# Designing a minibinder against stage V sporulation protein T

The target is stage V sporulation protein T from Oscillospiraceae, possibly just one domain of it. The binding site is largely helical, with hydrophobic side chains bordered by polar and charged ones.

Target sequence: MGDLSDFAGQLCESIYKNTGHLAAISDRDTVIALSGGHRRELGDKRVSNALEQLMEQRKSYRYAPGGQPVPVVDGSDHHTVGVAAPILAEGDVLGSVVLVTQADEPPLSEDDQKLAQTIASFLGRQMES

Starting binder, 64 residues: VISKEELAKVMVTFEKEGDEDKVVELLQEYFKKAMSKKGHHHHEDLQEFFVPLVDLYIKYRVKR

Structure prediction before any mutation:
Amino acid sequence: MGDLSDFAGQLCESIYKNTGHLAAISDRDTVIALSGGHRRELGDKRVSNALEQLMEQRKSYRYAPGGQPVPVVDGSDHHTVGVAAPILAEGDVLGSVVLVTQADEPPLSEDDQKLAQTIASFLGRQMES
Amino acid sequence: VISKEELAKVMVTFEKEGDEDKVVELLQEYFKKAMSKKGHHHHEDLQEFFVPLVDLYIKYRVKR
Repeated sequence: MGDLSDFAGQLCESIYKNTGHLAAISDRDTVIALSGGHRRELGDKRVSNALEQLMEQRKSYRYAPGGQPVPVVDGSDHHTVGVAAPILAEGDVLGSVVLVTQADEPPLSEDDQKLAQTIASFLGRQMES
Repeated sequence: VISKEELAKVMVTFEKEGDEDKVVELLQEYFKKAMSKKGHHHHEDLQEFFVPLVDLYIKYRVKR
């Protein structure tokens, strides 16, 4: 993911403009891109332990009401993971595409989950040689 | 960059098959064709071709 932060930022903005959902992209450790002007709050911060564990599961995640919320960054209760899709290259976890929810937003749909998964899969294909 | 007509062909394939893996393969194929005309793969080509392709895909998916 290296010096791809501007590229990732443009993807997040495209997701936000078209869906209305706040979007973030991370590598394995760090939030590297965000949409919607939240860069100061979440940008360049370490992903939460729970989000890191979700990426290691190598499958997409969607928050369901009644479950335990997953913060995007530990110590922040304003931004939770509504959907997370891992970016995989030849089975290796490179990061994630995250659709972010705020405290009073309704849960995201299964279609939102599939959208994030498709984008993450397409990104992962670009990282393979 | 992919045209509206080419995007419609990708989305017709998606609707007929309902297979996100096929959509990813078609997007990858269109992207590789655009990149091969330049002969190189670098940051400017990612922003010039990949991002607009994903943007068109999202627009088509959410507006249908």

The binder's second and third helices cover the target's Phe7, Leu11, Leu115 and Phe122. All structures and binding effects here are computed, not measured. Each round edits the binder and compares it with the baseline, the best design so far.

## Round 1: F50Y and L53I

In helix 3, Phe50 nestles among the target's Phe7, Leu11, Phe122, Leu123 and Gln126, and Leu53 touches target Phe122. The predicted outcome for F50Y with L53I, relative to the baseline, is a loss. No reliable pose emerges. Burying tyrosine's hydroxyl in a greasy pocket may be costly.

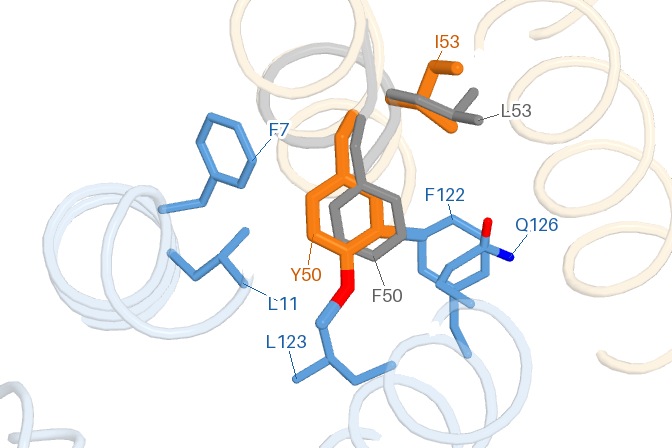
F50Y and L53I by target Phe7, Leu11 and Phe122, with old side chains gray, new ones orange and target residues blue. Dashes in these pictures mark polar contacts in a single prediction; only those that persist from model to model count as bonds in the text.

## Round 2: E20F and D55E

Glu20, in helix 2, grazes target Lys114 and Thr118, while Asp55, in helix 3, hydrogen-bonds to target Ser14 and Asn18. Variant E20F/D55E, assessed against the target, shows a predicted loss in affinity. Its placement is uncertain, but the longer glutamate may overshoot aspartate's partners.

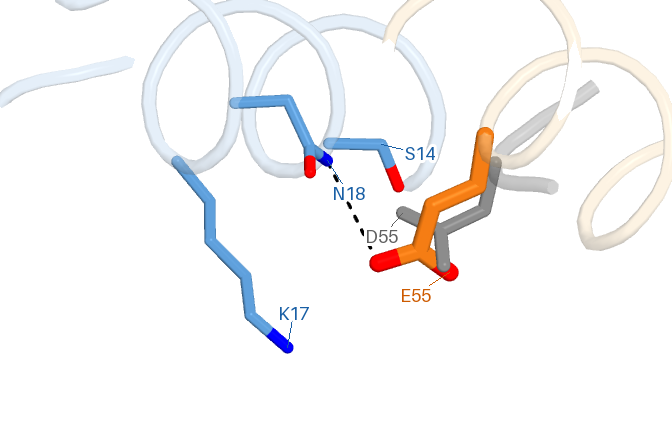
D55E beside target Ser14, Lys17 and Asn18.

## Round 3: L27A and K59L

Leu27, in helix 2, rests on target Phe122, and Lys59, in helix 3, lies against target Asn18. L27A with K59L leaves the binder's predicted hold looser. There is no dependable pose, though alanine plausibly covers too little of the aromatic ring.

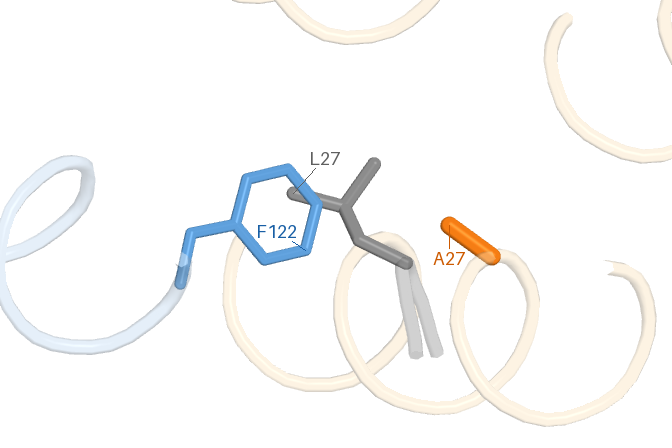
L27A beside target Phe122.

## Round 4: V54M, K59N and R61Y

Along helix 3, Val54 touches target Leu11 and Phe122, Lys59 meets target Asn18, and Arg61 forms a salt bridge with target Asp111 while lying along Lys114 and Leu115. Against the baseline, the computed result of V54M, K59N and R61Y is a loss. The binder cannot be placed confidently. Methionine might crowd valine's slot, but no edit is isolated.

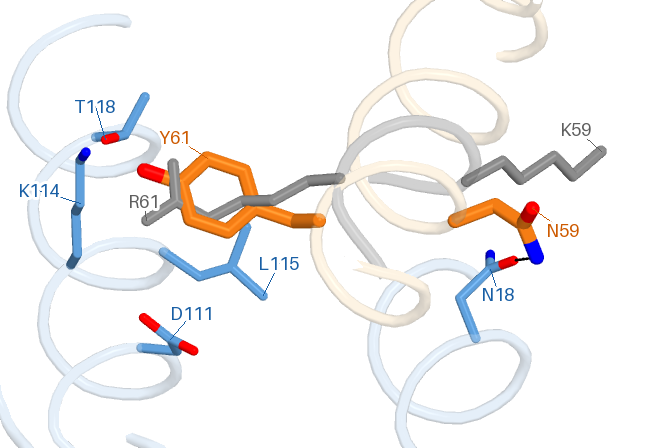
R61Y and K59N near target Asn18, Asp111, Lys114 and Leu115.

## Round 5: L27F and F50A

Binder Leu27 and Phe50 both contact target Phe122, with Phe50 also filling the adjacent pocket. Variant L27F/F50A shows a predicted drop in affinity. No convincing pose results, and a ring added on helix 2 probably cannot replace one removed from helix 3.

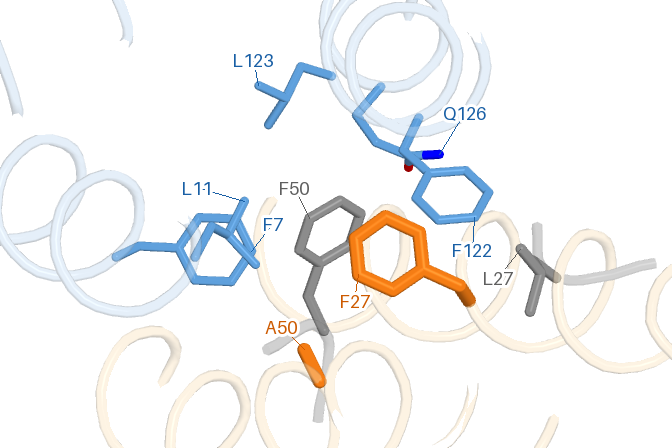
F50A and L27F among target Phe7, Leu11, Phe122 and Gln126.

## Round 6: D55H and R61N

Asp55 hydrogen-bonds to target Ser14 and Asn18, and Arg61 pairs with target Asp111. D55H and R61N leave the modelled grip looser than the baseline's. The pose is unresolved, but disturbing two polar anchors together is a plausible cause.

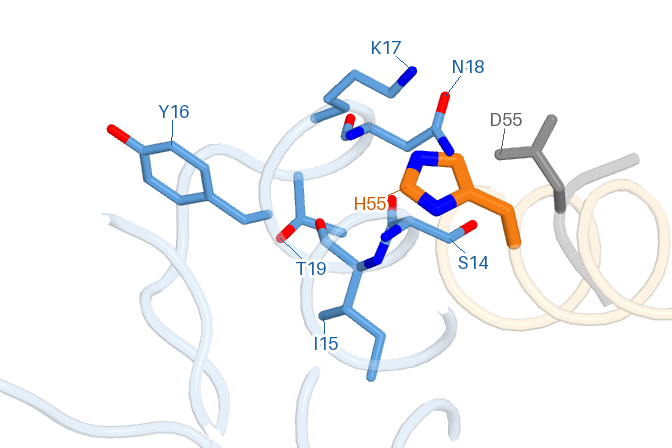
D55H near target Ser14, Lys17 and Asn18, with the variant laid onto the earlier design's pose.

## Round 7: E25A, L53M and V54E

Glu25, in helix 2, only brushes target Arg125. Leu53 and Val54 touch target Phe122, and Val54 also reaches Leu11. The predicted outcome for E25A, L53M and V54E is a loss. No trustworthy pose appears, perhaps because Glu54 would bury a charge among hydrophobic groups.

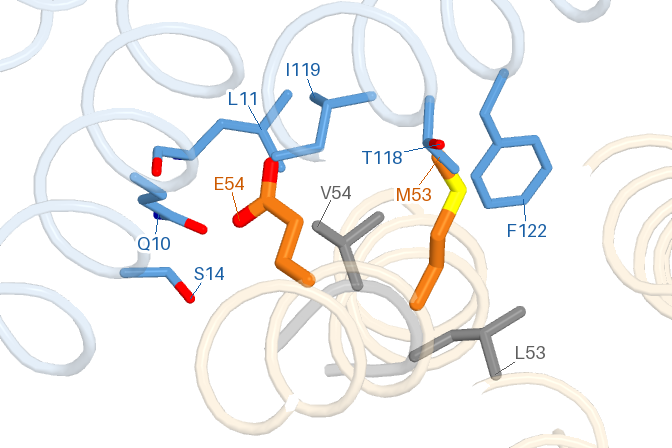
V54E and L53M near target Leu11, Ile119 and Phe122, with the variant superposed on the earlier design's pose.

## Round 8: E25D and R61Y

Glu25 makes glancing contact with target Arg125, while Arg61 bridges to target Asp111 and leans on Lys114 and Leu115. Variant E25D/R61Y shows a predicted gain in affinity and becomes the baseline.

Asp25 forms a salt bridge with Arg125. Tyr61 lies against Asp111 and Leu115 and hydrogen-bonds to the Asp111 backbone. Binder Arg64 takes over the salt bridge to Asp111, and binder Asp55 gains one to target Lys17. Tyrosine likely suits this rim by offering both a ring and a hydroxyl. Round 4 also contained R61Y, so its companions there may explain that loss.

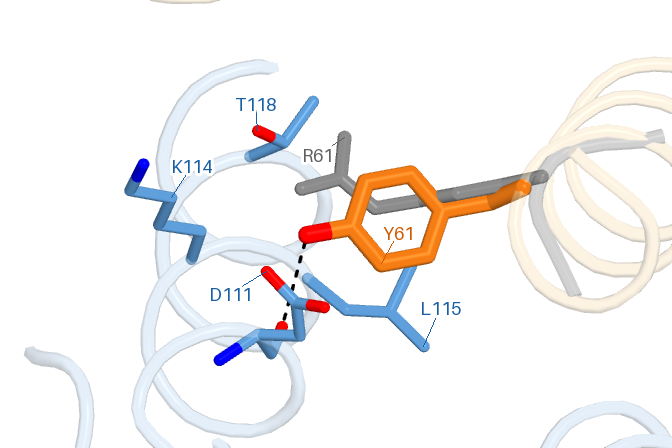
R61Y beside target Asp111, Lys114 and Leu115.

## Round 9: E20N and V51Y

Glu20 now touches target Gln117, and Val51, in helix 3, touches target Phe7 and Gln10. E20N with V51Y leaves the predicted hold looser. Asn20 meets Lys114 instead, and Tyr51 trades Phe7 for Ser14, while binder Gln28 loses target Phe122. The large ring may nudge the binder out of position.

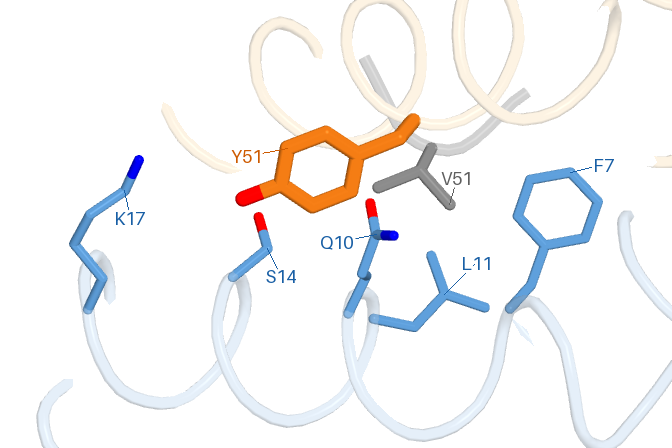
V51Y near target Phe7, Gln10 and Ser14.

## Round 10: E20I and Y57F

Glu20 contacts target Gln117, and Tyr57, in helix 3, lies on target Leu115 and Thr118. Compared with the baseline, the computed outcome for E20I and Y57F is a gain, and both are carried forward.

Ile20 spreads across Lys114, Gln117 and Thr118, Phe57 keeps tyrosine's partners, and binder Phe14, in helix 1, reaches target Lys114. Both edits remove polar groups, which probably helps cover Leu115 and the carbon-rich parts of its neighbors.

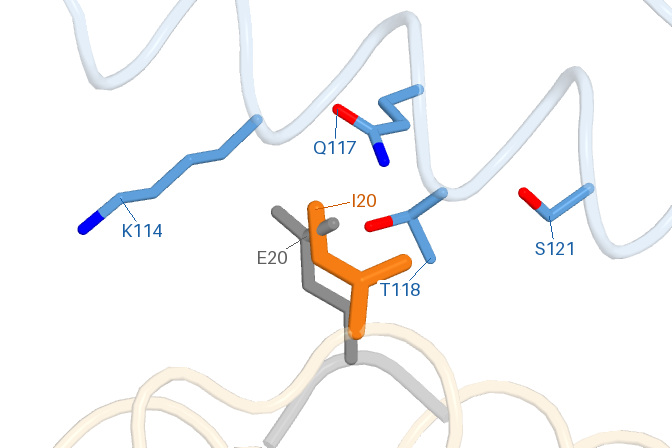
E20I beside target Lys114, Gln117 and Thr118.

## Round 11: F50W, V62I and R64E

Phe50 fills the pocket by target Leu11 and Phe122, Val62 skims target Asn18 and Thr19, and the terminal Arg64 pairs with target Asp111. Variant F50W/V62I/R64E shows a large predicted loss in affinity. It has no reliable pose. Tryptophan may be too bulky, and Glu64 would face a like charge.

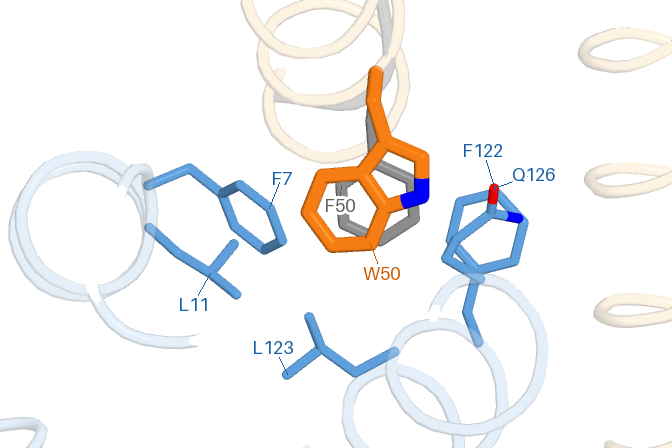
F50W among target Phe7, Leu11, Phe122 and Leu123.

## Round 12: L46M, V51I and L53I

In helix 3, Leu46 touches target Phe7 and Gln126, Val51 touches target Phe7, Gln10 and Leu11, and Leu53 touches target Phe122. L46M, V51I and L53I leave the predicted hold much tighter, giving a new baseline.

All three positions keep their partners. Binder His43 and Gln47 pick up target Phe7 as Phe50 releases it, and binder Lys16 gains a backbone hydrogen bond to target Lys114. A snugger hydrophobic fit is plausible, though the contacts hardly explain so large a gain. L53I's presence here points to F50Y as the likelier problem in round 1.

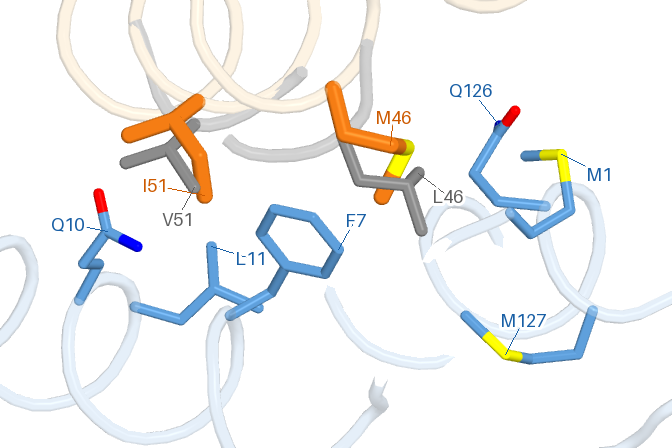
V51I and L46M near target Phe7, Gln10, Leu11 and Gln126.

## Round 13: Q47M, F50A and V54T

Gln47, in helix 3, touches target Phe7. Phe50 and Val54 share target Leu11 and Phe122, with Val54 also reaching Ile119. The predicted outcome for Q47M, F50A and V54T is a large loss. The pose becomes uncertain, perhaps because the interface's center is both hollowed out and made more polar.

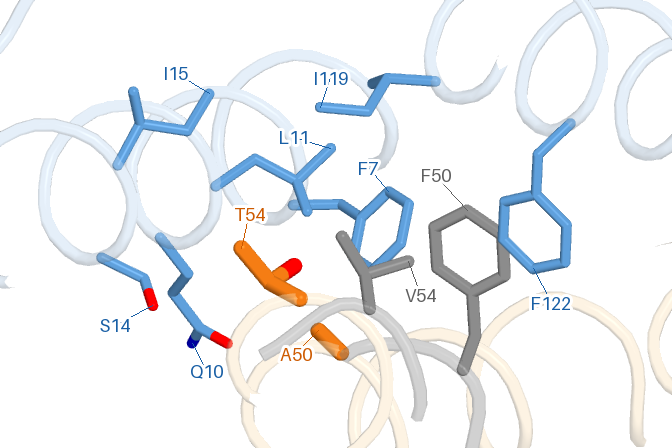
F50A and V54T near target Leu11, Ile119 and Phe122.

## Round 14: L27N and F50A

Leu27 sits on target Phe122, and Phe50 contacts target Leu11, Phe122, Leu123 and Gln126. Variant L27N/F50A shows a steep fall in computed affinity. Both new residues touch only Phe122, and binder Phe14 loses target Lys114 and Leu115. A new salt bridge from binder Asp21 to target Arg125 apparently cannot repay the lost packing.

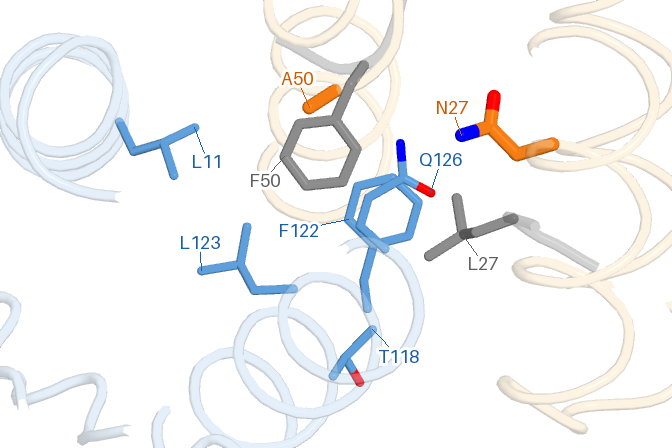
F50A and L27N near target Leu11, Phe122, Leu123 and Gln126.

## Round 15: L27N, E48Q and I51V

Leu27 contacts target Phe122, Glu48 in helix 3 has no stable partner, and Ile51 covers target Phe7, Gln10 and Leu11. L27N, E48Q and I51V leave the modelled grip far looser. Asn27 only grazes Phe122 and Gln126, Gln48 stays unengaged, and Val51 keeps just Leu11. Binder Phe14 again loses its partners. Thinner hydrophobic cover is the likely cost.

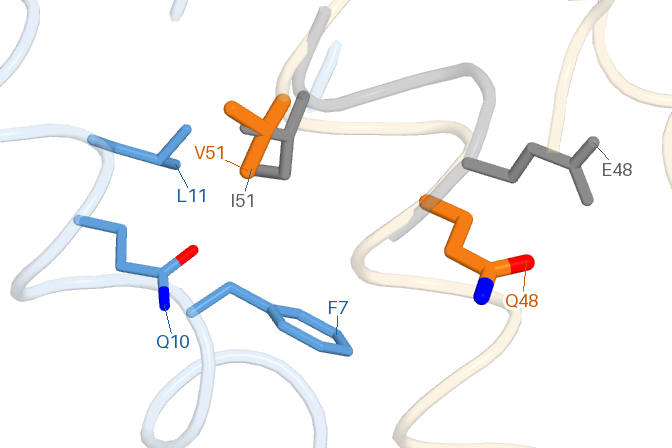
I51V and E48Q with target Phe7, Gln10 and Leu11.

## Round 16: V24T and L27N

Val24, in helix 2, spans target Thr118, Ser121, Phe122 and Arg125, next to Leu27 on Phe122. The predicted result of V24T with L27N is a large loss. Both new residues hydrogen-bond to target Gln126, but Thr24 gives up Thr118 and Ser121, and binder Phe14 disengages from target Lys114 and Leu115. The polar pair seems to draw the binder into a poorer position.

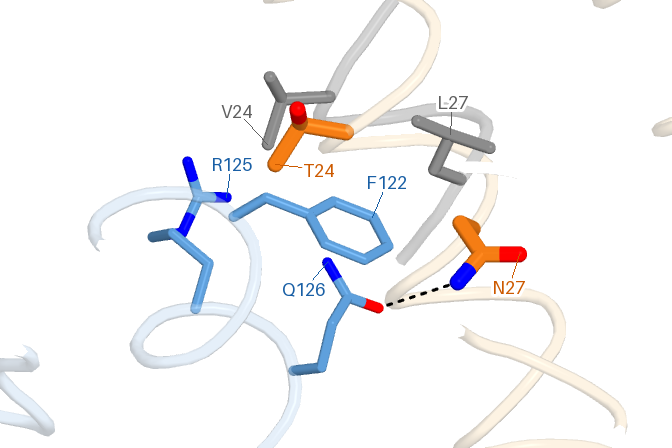
V24T and L27N by target Phe122, Arg125 and Gln126, with the old binder laid onto the new pose.

## Round 17: L27N and E48Q

Leu27 rests against target Phe122, while Glu48 makes no lasting target contact. Variant L27N/E48Q shows a large predicted loss in affinity. Asn27 merely brushes Phe122 and Gln126, and binder Phe14 shifts from target Lys114 and Leu115 to Thr118. Round 15's loss thus recurs without I51V. Since Gln48 remains unengaged, L27N is the likelier cause, although it is never tested alone.

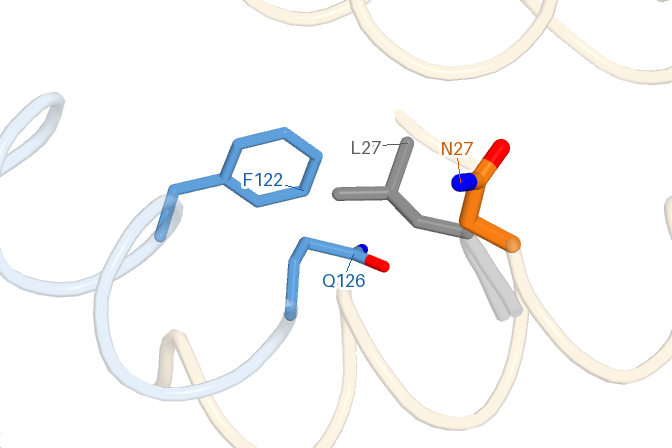
L27N by target Phe122 and Gln126, with the old binder superposed on the new pose.

## Round 18: V23A and V62T

Val23, in helix 2, touches target Thr118, and Val62, in helix 3, touches target Asn18 and Thr19. V23A with V62T leaves the predicted hold much looser. Thr62 keeps Thr19 and hydrogen-bonds to the Asn18 backbone, but Ala23 loses steady contact. Binder Phe14 loses target Leu115 and its backbone bond to Lys114. The lost packing probably outweighs the new bond.

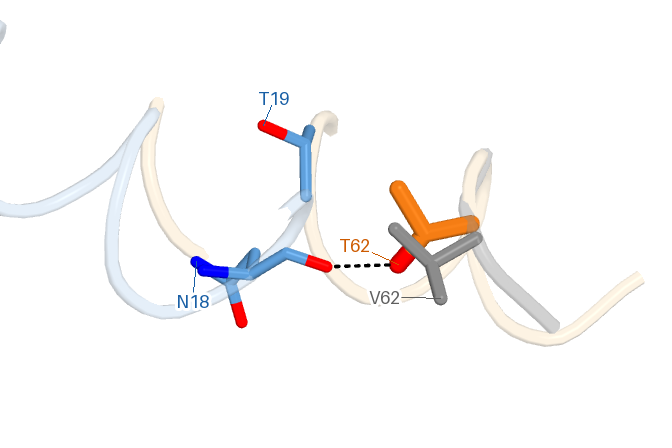
V62T beside target Asn18 and Thr19.

## The resulting design

The overall best comes from round 12 and carries E20I, E25D, L46M, V51I, L53I, Y57F and R61Y. It is predicted to bind far better than the start, with a confidently modelled interface.

Final sequence: VISKEELAKVMVTFEKEGDIDKVVDLLQEYFKKAMSKKGHHHHEDMQEFFIPIVDLFIKYYVKR

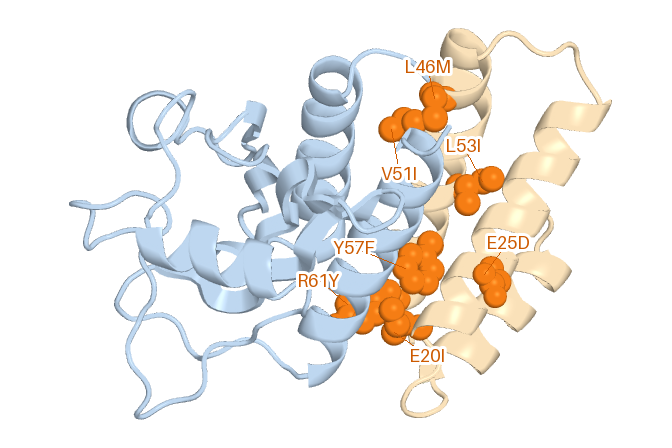
The whole final complex, target pale blue and binder pale orange, with side chains that differ from the start as orange spheres.

## What this target wants

The predictions favor a continuous hydrophobic face. The binder's Val24, Leu27, Phe50, Ile53 and Val54 surround target Phe122, and its Met46 and Ile51 cover target Phe7. Binder Phe14, Ile20, Val23 and Phe57 extend that face over target Lys114, Leu115 and Thr118, while Ile58 reaches target Ile15 and Ile119.

At the rim, they favor matched polar groups: binder Asp25 for target Arg125, Asp55 for target Ser14, Lys17 and Asn18, and Tyr61 and Arg64 around target Asp111.

They disfavor replacing binder Phe50, shrinking 23 or 27, placing polar residues at 24, 27 or 54, putting a bulky ring at 51, and reversing the charge at 64. Because edits always come in groups, each preference is an inference, with Phe50 and Leu27 the best supported.